Designing a minibinder against an MmcQ/YjbR family protein

The target is an MmcQ/YjbR family DNA-binding protein from Acidobacteriota, possibly a single domain of it. The site spans strands, loops and part of a helix, mixing aromatic and aliphatic side chains with charged ones.

Target sequence: MDLDAIRAFCLSFPRATENLRWGEELCFKVGGKLFAVVGLGSVPQRITFKCSPETFAELTEREGIAPAAYAGRYKWATLEDLDVLSDAKLREAISNSYRMVAAKAKPANRRAKSRKQRPRTAKWTPVI

Starting binder, 70 residues: SDEYIMYVVYLLKYLYGLLDDDEFEEVVRDIFKDFSSKKREKLIEIAYKHKDDEDDKKAWEEVKKVLENN

The structures are computed, and so is every verdict on whether binding rises, falls or holds; nothing is measured. Mutations are always in the binder, and each trial is compared with the working design, the best so far.

Trial 1. Serine in place of Asp21, leucine in place of Glu23 and asparagine in place of Asp52 make predicted binding weaker. Glu23 originally lies against target Tyr74, and Asp52 hydrogen-bonds to target Trp22. The variant cannot be placed reliably, so contacts offer no explanation.

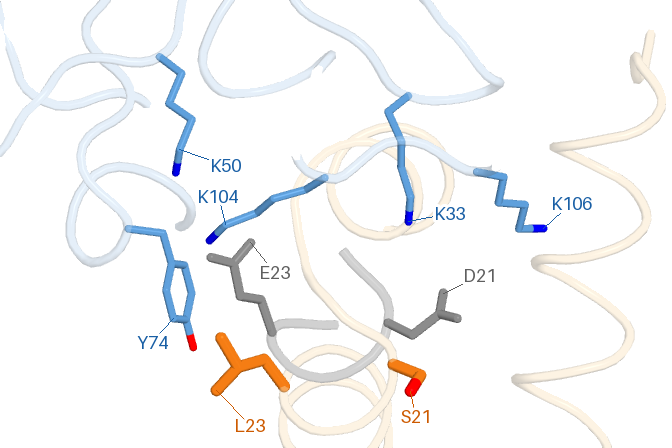
Leucine for Glu23 and serine for Asp21 near target Lys33, Tyr74 and Lys106, with old side chains gray, new ones orange and target residues blue. Dashes in these pictures mark polar contacts in a single prediction; the description keeps to bonds found in a majority of the models.

Trial 2. Given lysine in place of Gly17 and phenylalanine in place of Trp60, the binder is expected to bind much as before. Lys17 keeps the backbone hydrogen bond to target Leu34 and adds packing there, but nearby target Arg21 and Lys29 may repel it, offsetting the gain. Position 60 makes no lasting contact either way.

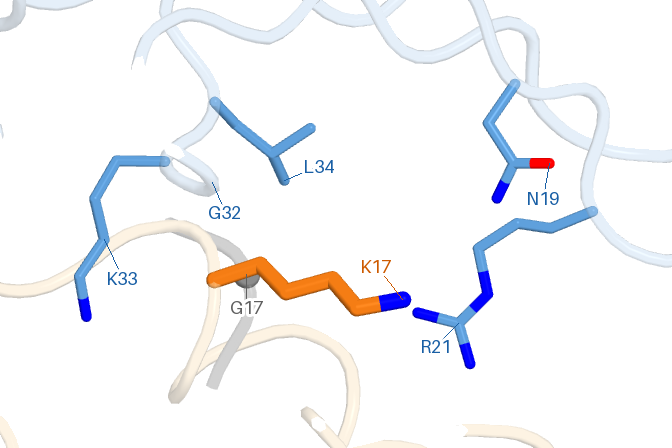
Lysine for Gly17, with target Arg21, Lys33 and Leu34.

Trial 3. With tyrosine in place of Asp21 and isoleucine in place of Asp52, the modelled grip improves. Neither new residue holds the target steadily, and position 52 loses its hydrogen bond to target Trp22. However, binder Met6 and Val9 now meet that ring, and Tyr10 meets target Glu25, suggesting an indirect benefit through the seating of the first helix. Both mutations are kept.

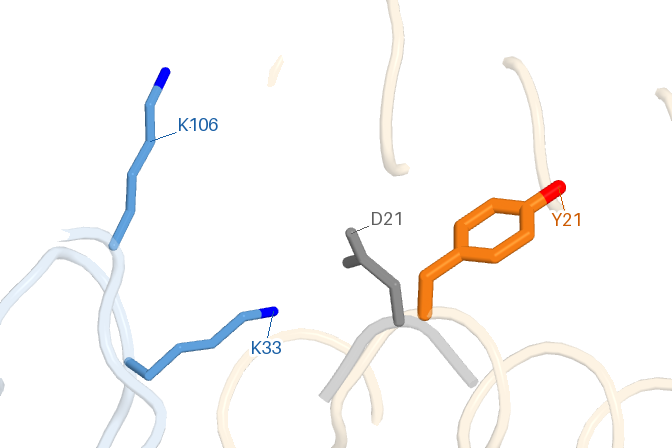
Tyrosine for Asp21, with target Lys33 and Lys106.

Trial 4. According to the prediction, glutamine in place of Lys13, arginine in place of Tyr14 and methionine in place of Leu18 improve on the working design. Gln13 hydrogen-bonds to target Trp22 and removes a positive charge beside target Arg21. Arg14 leaves target Ala69 for a salt bridge with Glu25 and a hydrogen bond to Thr48, while Met18 maintains packing against target Trp76. Better charge matching may help, though no mutation is isolated. All three carry forward.

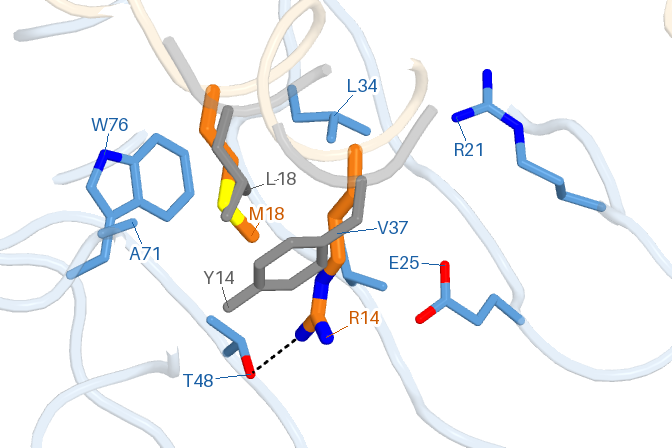
Arginine for Tyr14 and methionine for Leu18, with target Glu25, Thr48 and Trp76.

Trial 5. Lysine in place of Tyr10, leucine in place of Arg14 and glutamate in place of Asp30 strengthen predicted binding. Lys10 stays against target Trp22 and pairs with target Glu24. Leu14 trades arginine's polar bonds for packing on target Glu25 and Val37, and Glu30 loses the salt bridge to target Arg73. The new ion pair and packing plausibly outweigh those losses. This becomes the working design.

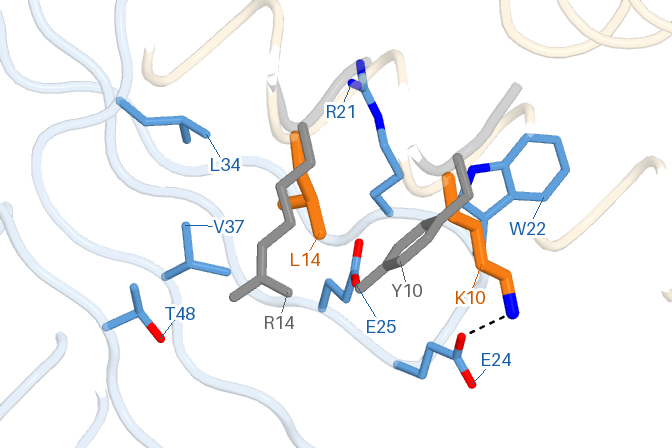
Leucine for Arg14 and lysine for Tyr10, with target Trp22, Glu24, Glu25 and Val37.

Trial 6. Carrying tyrosine in place of Met18, valine in place of Leu19 and glutamine in place of Glu23, the binder is predicted to bind far less readily. Val19 and Gln23 retain their predecessors' contacts, while Tyr18 reaches beyond target Trp76 to Leu34, Val37 and Ala71. But the binder shifts, separating its Val9 from target Trp22 and its Lys10 from target Glu24. Accommodating the ring may unseat the helix.

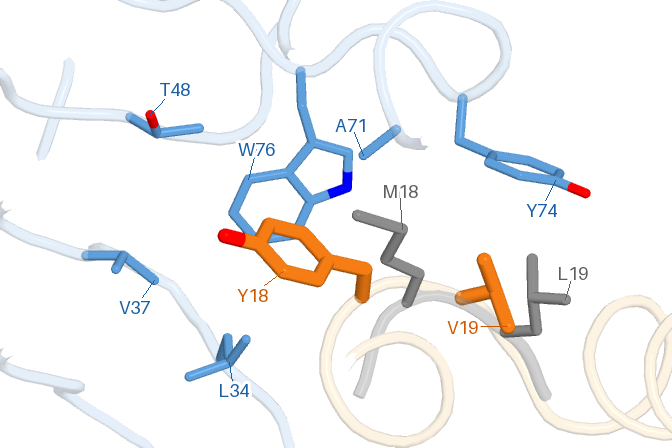
Tyrosine for Met18 and valine for Leu19 near target Leu34, Tyr74 and Trp76, with the old binder laid onto the new pose.

Trial 7. With phenylalanine in place of Leu15 and aspartate in place of Glu23, the computed grip is much worse. Phe15 presses on target Tyr70 and Ala71, which leucine only grazes, and Asp23 still meets target Tyr74. Further along, binder Gln13 loses target Arg21 and Trp22, so the added bulk may disturb the helix.

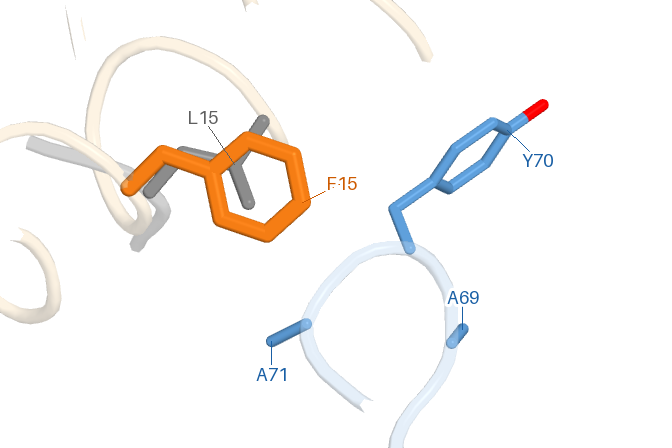
Phenylalanine for Leu15, with target Ala69, Tyr70 and Ala71.

Trial 8. The prediction puts isoleucine in place of Lys10, with aspartate in place of Glu23, about level with the working design, which stands. Ile10 touches target Trp22 and Glu24 without the salt bridge, so that charge pair seems dispensable. Asp23 again meets target Tyr74, and its apparent harmlessness here points to Phe15 as the problem in trial 7.

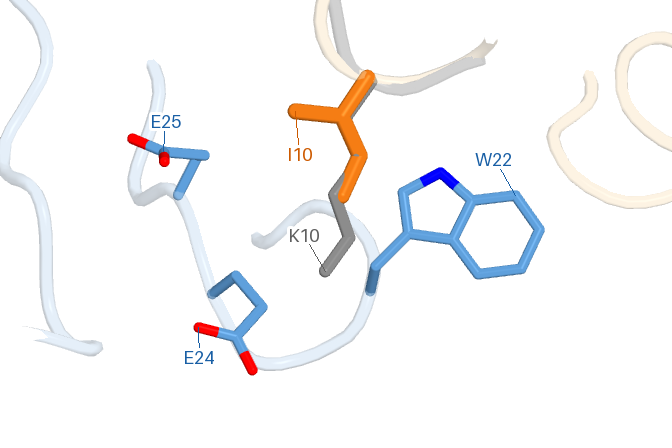
Isoleucine for Lys10 near target Trp22 and Glu24, with the old binder laid onto the new pose.

Trial 9. Isoleucine in place of Leu19 and arginine in place of Glu26 make predicted binding far weaker. No dependable pose emerges. In the working design both positions engage target Tyr74, and Glu26 pairs with target Arg73. Reversing that charge could cause repulsion, although Ile19 may also contribute.

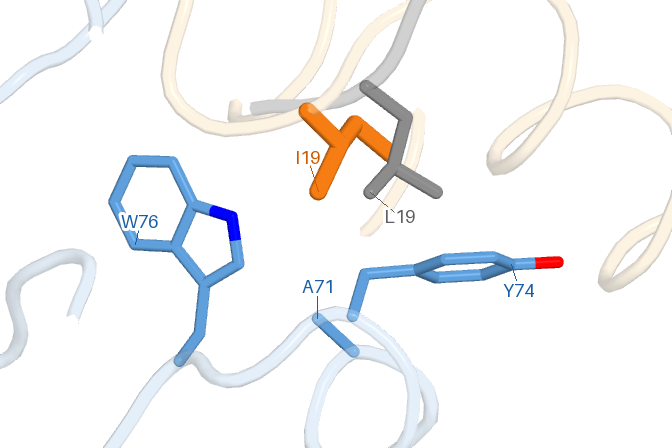
Isoleucine for Leu19 near target Tyr74 and Trp76, with the variant laid onto the earlier pose.

Trial 10. Given isoleucine in place of Gly17 and aspartate in place of Glu26, the binder is expected to bind less readily. Ile17 keeps the backbone bond to target Leu34 and adds packing, while Asp26 preserves the bonds to target Arg73 and Tyr74. Yet the pose moves, and binder Met6 and Val9 leave target Trp22. Either isoleucine's branching close to the backbone or the shorter acid could be responsible.

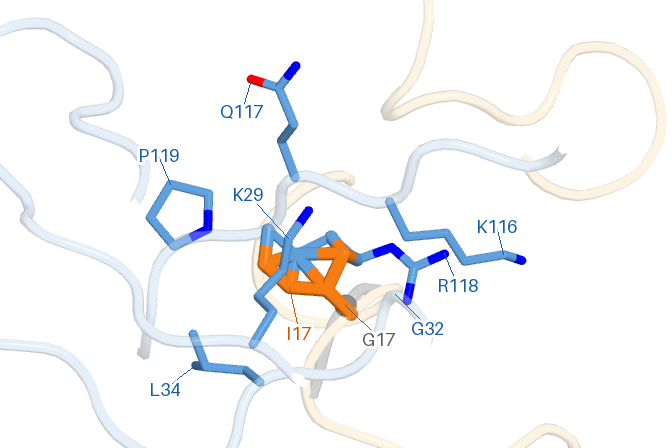
Isoleucine for Gly17 near target Lys29, Gly32 and Leu34, with the old binder laid onto the new pose.

Trial 11. With tyrosine in place of Leu14, leucine in place of Met18 and aspartate in place of Glu30, the modelled grip is far worse. These reversions change little locally: Tyr14 still meets target Glu25 and Val37, Leu18 meets target Leu34 as well as Trp76, and Asp30 only brushes target Arg73. Binder Asp53 loses its salt bridge to target Lys29, but the contacts hardly explain so large a drop.

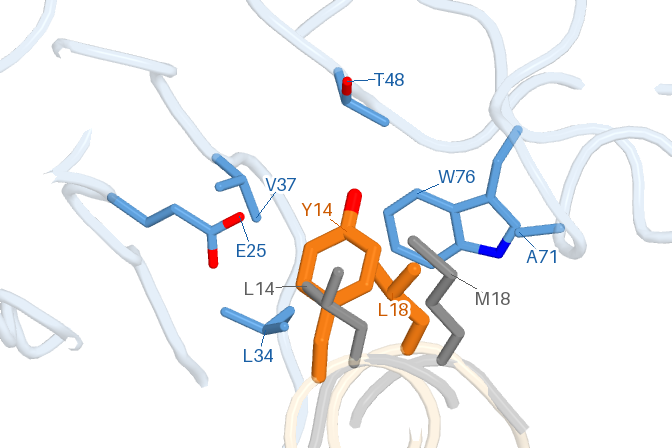
Leucine for Met18 and tyrosine for Leu14 near target Glu25, Val37 and Trp76, with the old binder laid onto the new pose.

Trial 12. By the prediction, threonine in place of Met18 and glutamate in place of Asp53 leave binding far below that of the working design. Glu53 pairs with target Arg21 as well as Lys29, and Thr18 touches target Leu34 and Trp76, but binder Leu14 loses target Glu25 and Val37. A short, polar threonine may fill this hydrophobic patch poorly.

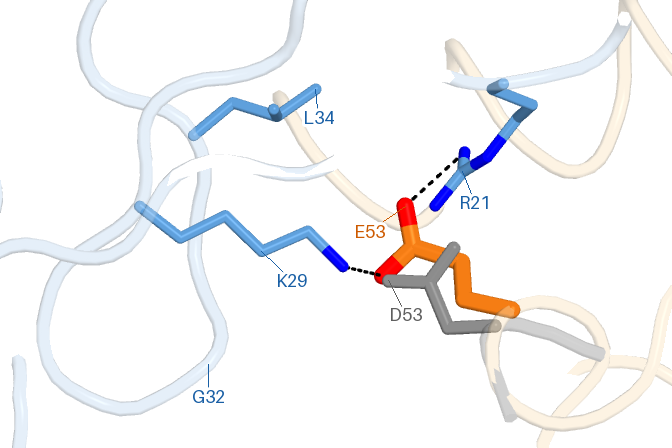
Glutamate for Asp53, with target Arg21 and Lys29.

Trial 13. Tryptophan in place of Gln13, tryptophan in place of Met18 and glutamine in place of Leu19 sharply weaken predicted binding. The original residues meet target Trp22, Trp76 and Tyr74, respectively, whereas the variant finds no convincing pose. Crowding by the rings or loss of leucine's hydrophobic surface are possible causes.

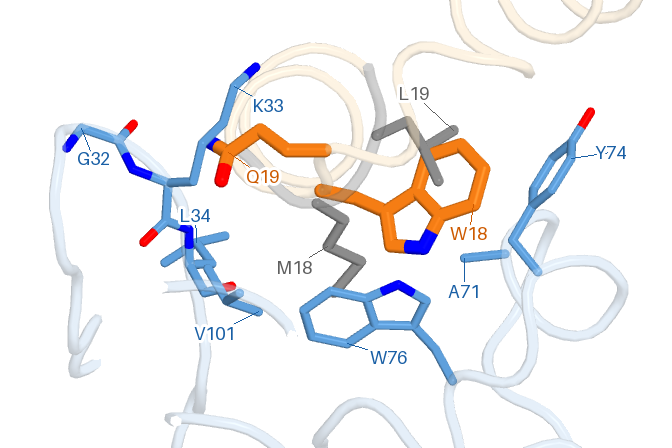
Tryptophan for Met18 and glutamine for Leu19 near target Tyr74 and Trp76, with the variant laid onto the earlier pose.

Trial 14. Bearing isoleucine in place of Leu14 and aspartate in place of Glu26, the binder is predicted to bind less readily. Ile14 gives up target Glu25 and Val37 and merely skims Cys27 and Leu34, suggesting that side-chain shape matters here. Asp26 keeps its bonds to target Arg73 and Tyr74, but also features in trial 10's decline, so it remains suspect.

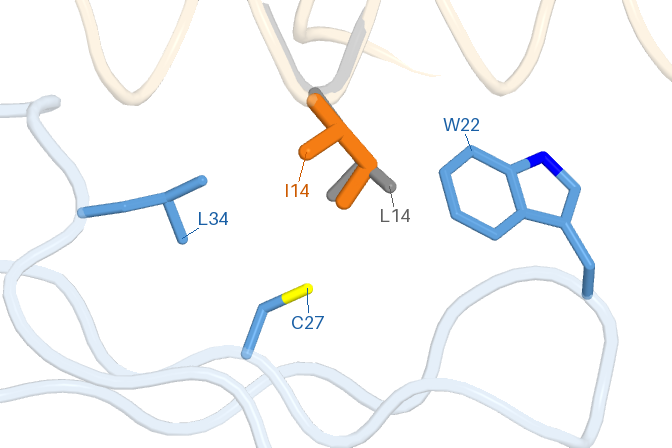
Isoleucine for Leu14 near target Trp22, Cys27 and Leu34, with the old binder laid onto the new pose.

Trial 15. With leucine in place of Gly17 and aspartate in place of Glu30, the computed grip is better. Leu17 preserves the backbone bond to target Leu34 and lies against both Leu34 and Arg21, without lysine's charge or isoleucine's early branch. Binder Leu14 and Met18 also close on Leu34. Asp30 regains its salt bridge to target Arg73, which it does not in trial 11, so the two mutations may cooperate. Both are kept.

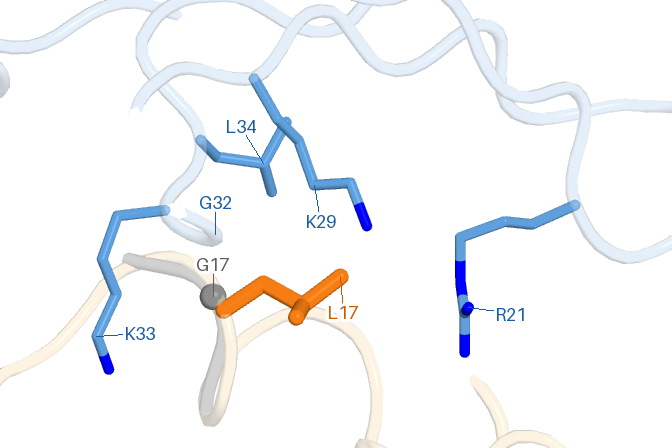
Leucine for Gly17, with target Arg21, Lys29 and Leu34.

Trial 16. According to the prediction, lysine in place of Tyr16 and glutamate in place of Ile52 bind worse than the working design. Lys16 keeps the backbone hydrogen bond to target Lys33 but brings like charges together, probably at a cost. Glu52, unlike isoleucine, rests on target Trp22, while binder Met6 and Val9 lose that ring.

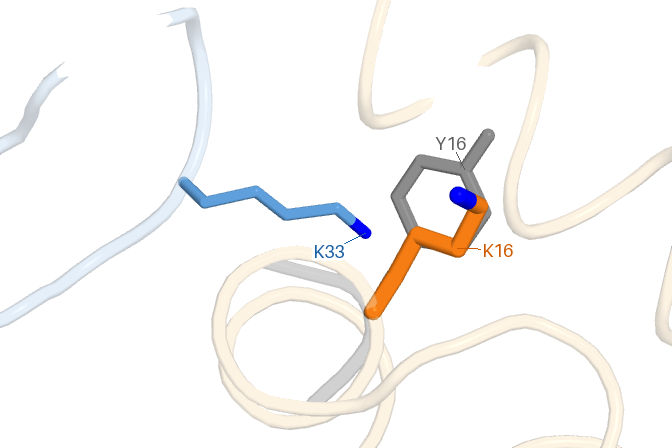
Lysine for Tyr16, with target Lys33.

The best design overall comes from trial 15. It is predicted to bind far better than the start, with a confidently modelled interface, and differs by Lys10, Gln13, Leu14, Leu17, Met18, Tyr21 and Ile52.

Final binder: SDEYIMYVVKLLQLLYLMLDYDEFEEVVRDIFKDFSSKKREKLIEIAYKHKIDEDDKKAWEEVKKVLENN

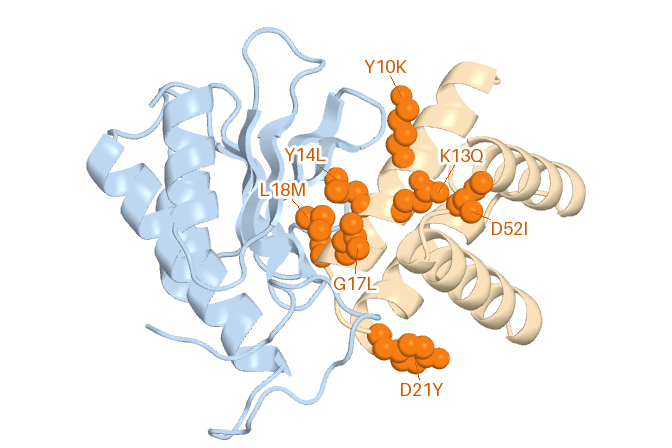
The final complex, with the target pale blue, the binder pale orange and side chains that differ from the start as orange spheres.

What the predictions favor is a well-seated first helix with moderately sized hydrophobic side chains. Binder Leu14, Leu17 and Met18 gather around target Leu34, with Met18 also reaching Trp76. Binder Met6, Val9 and Lys10 cover target Trp22, though position 10 appears to accept isoleucine. Binder Leu11, Leu15, Leu19, Val27 and Ile31 meet target Tyr70 or Tyr74, and backbone hydrogen bonds from positions 16, 17 and 19 hold target Lys33 and Leu34.

Around this core, the models favor acids facing the target's basic residues: binder Asp20 with Lys104, Asp30 with Arg73, Asp53 and Asp56 with Arg21, and Asp55 with Lys29. Binder Glu26, bonded to target Tyr74, is best left alone.

Since mutations come in groups, the cautions are inferences. In the binder, avoid positive charge at 16 and 26, aromatic bulk at 15 and 18, isoleucine at 14 and 17, threonine at 18 and replacement of Leu19. Extra local contact often accompanies weaker predicted binding when the rest of the helix loses its hold.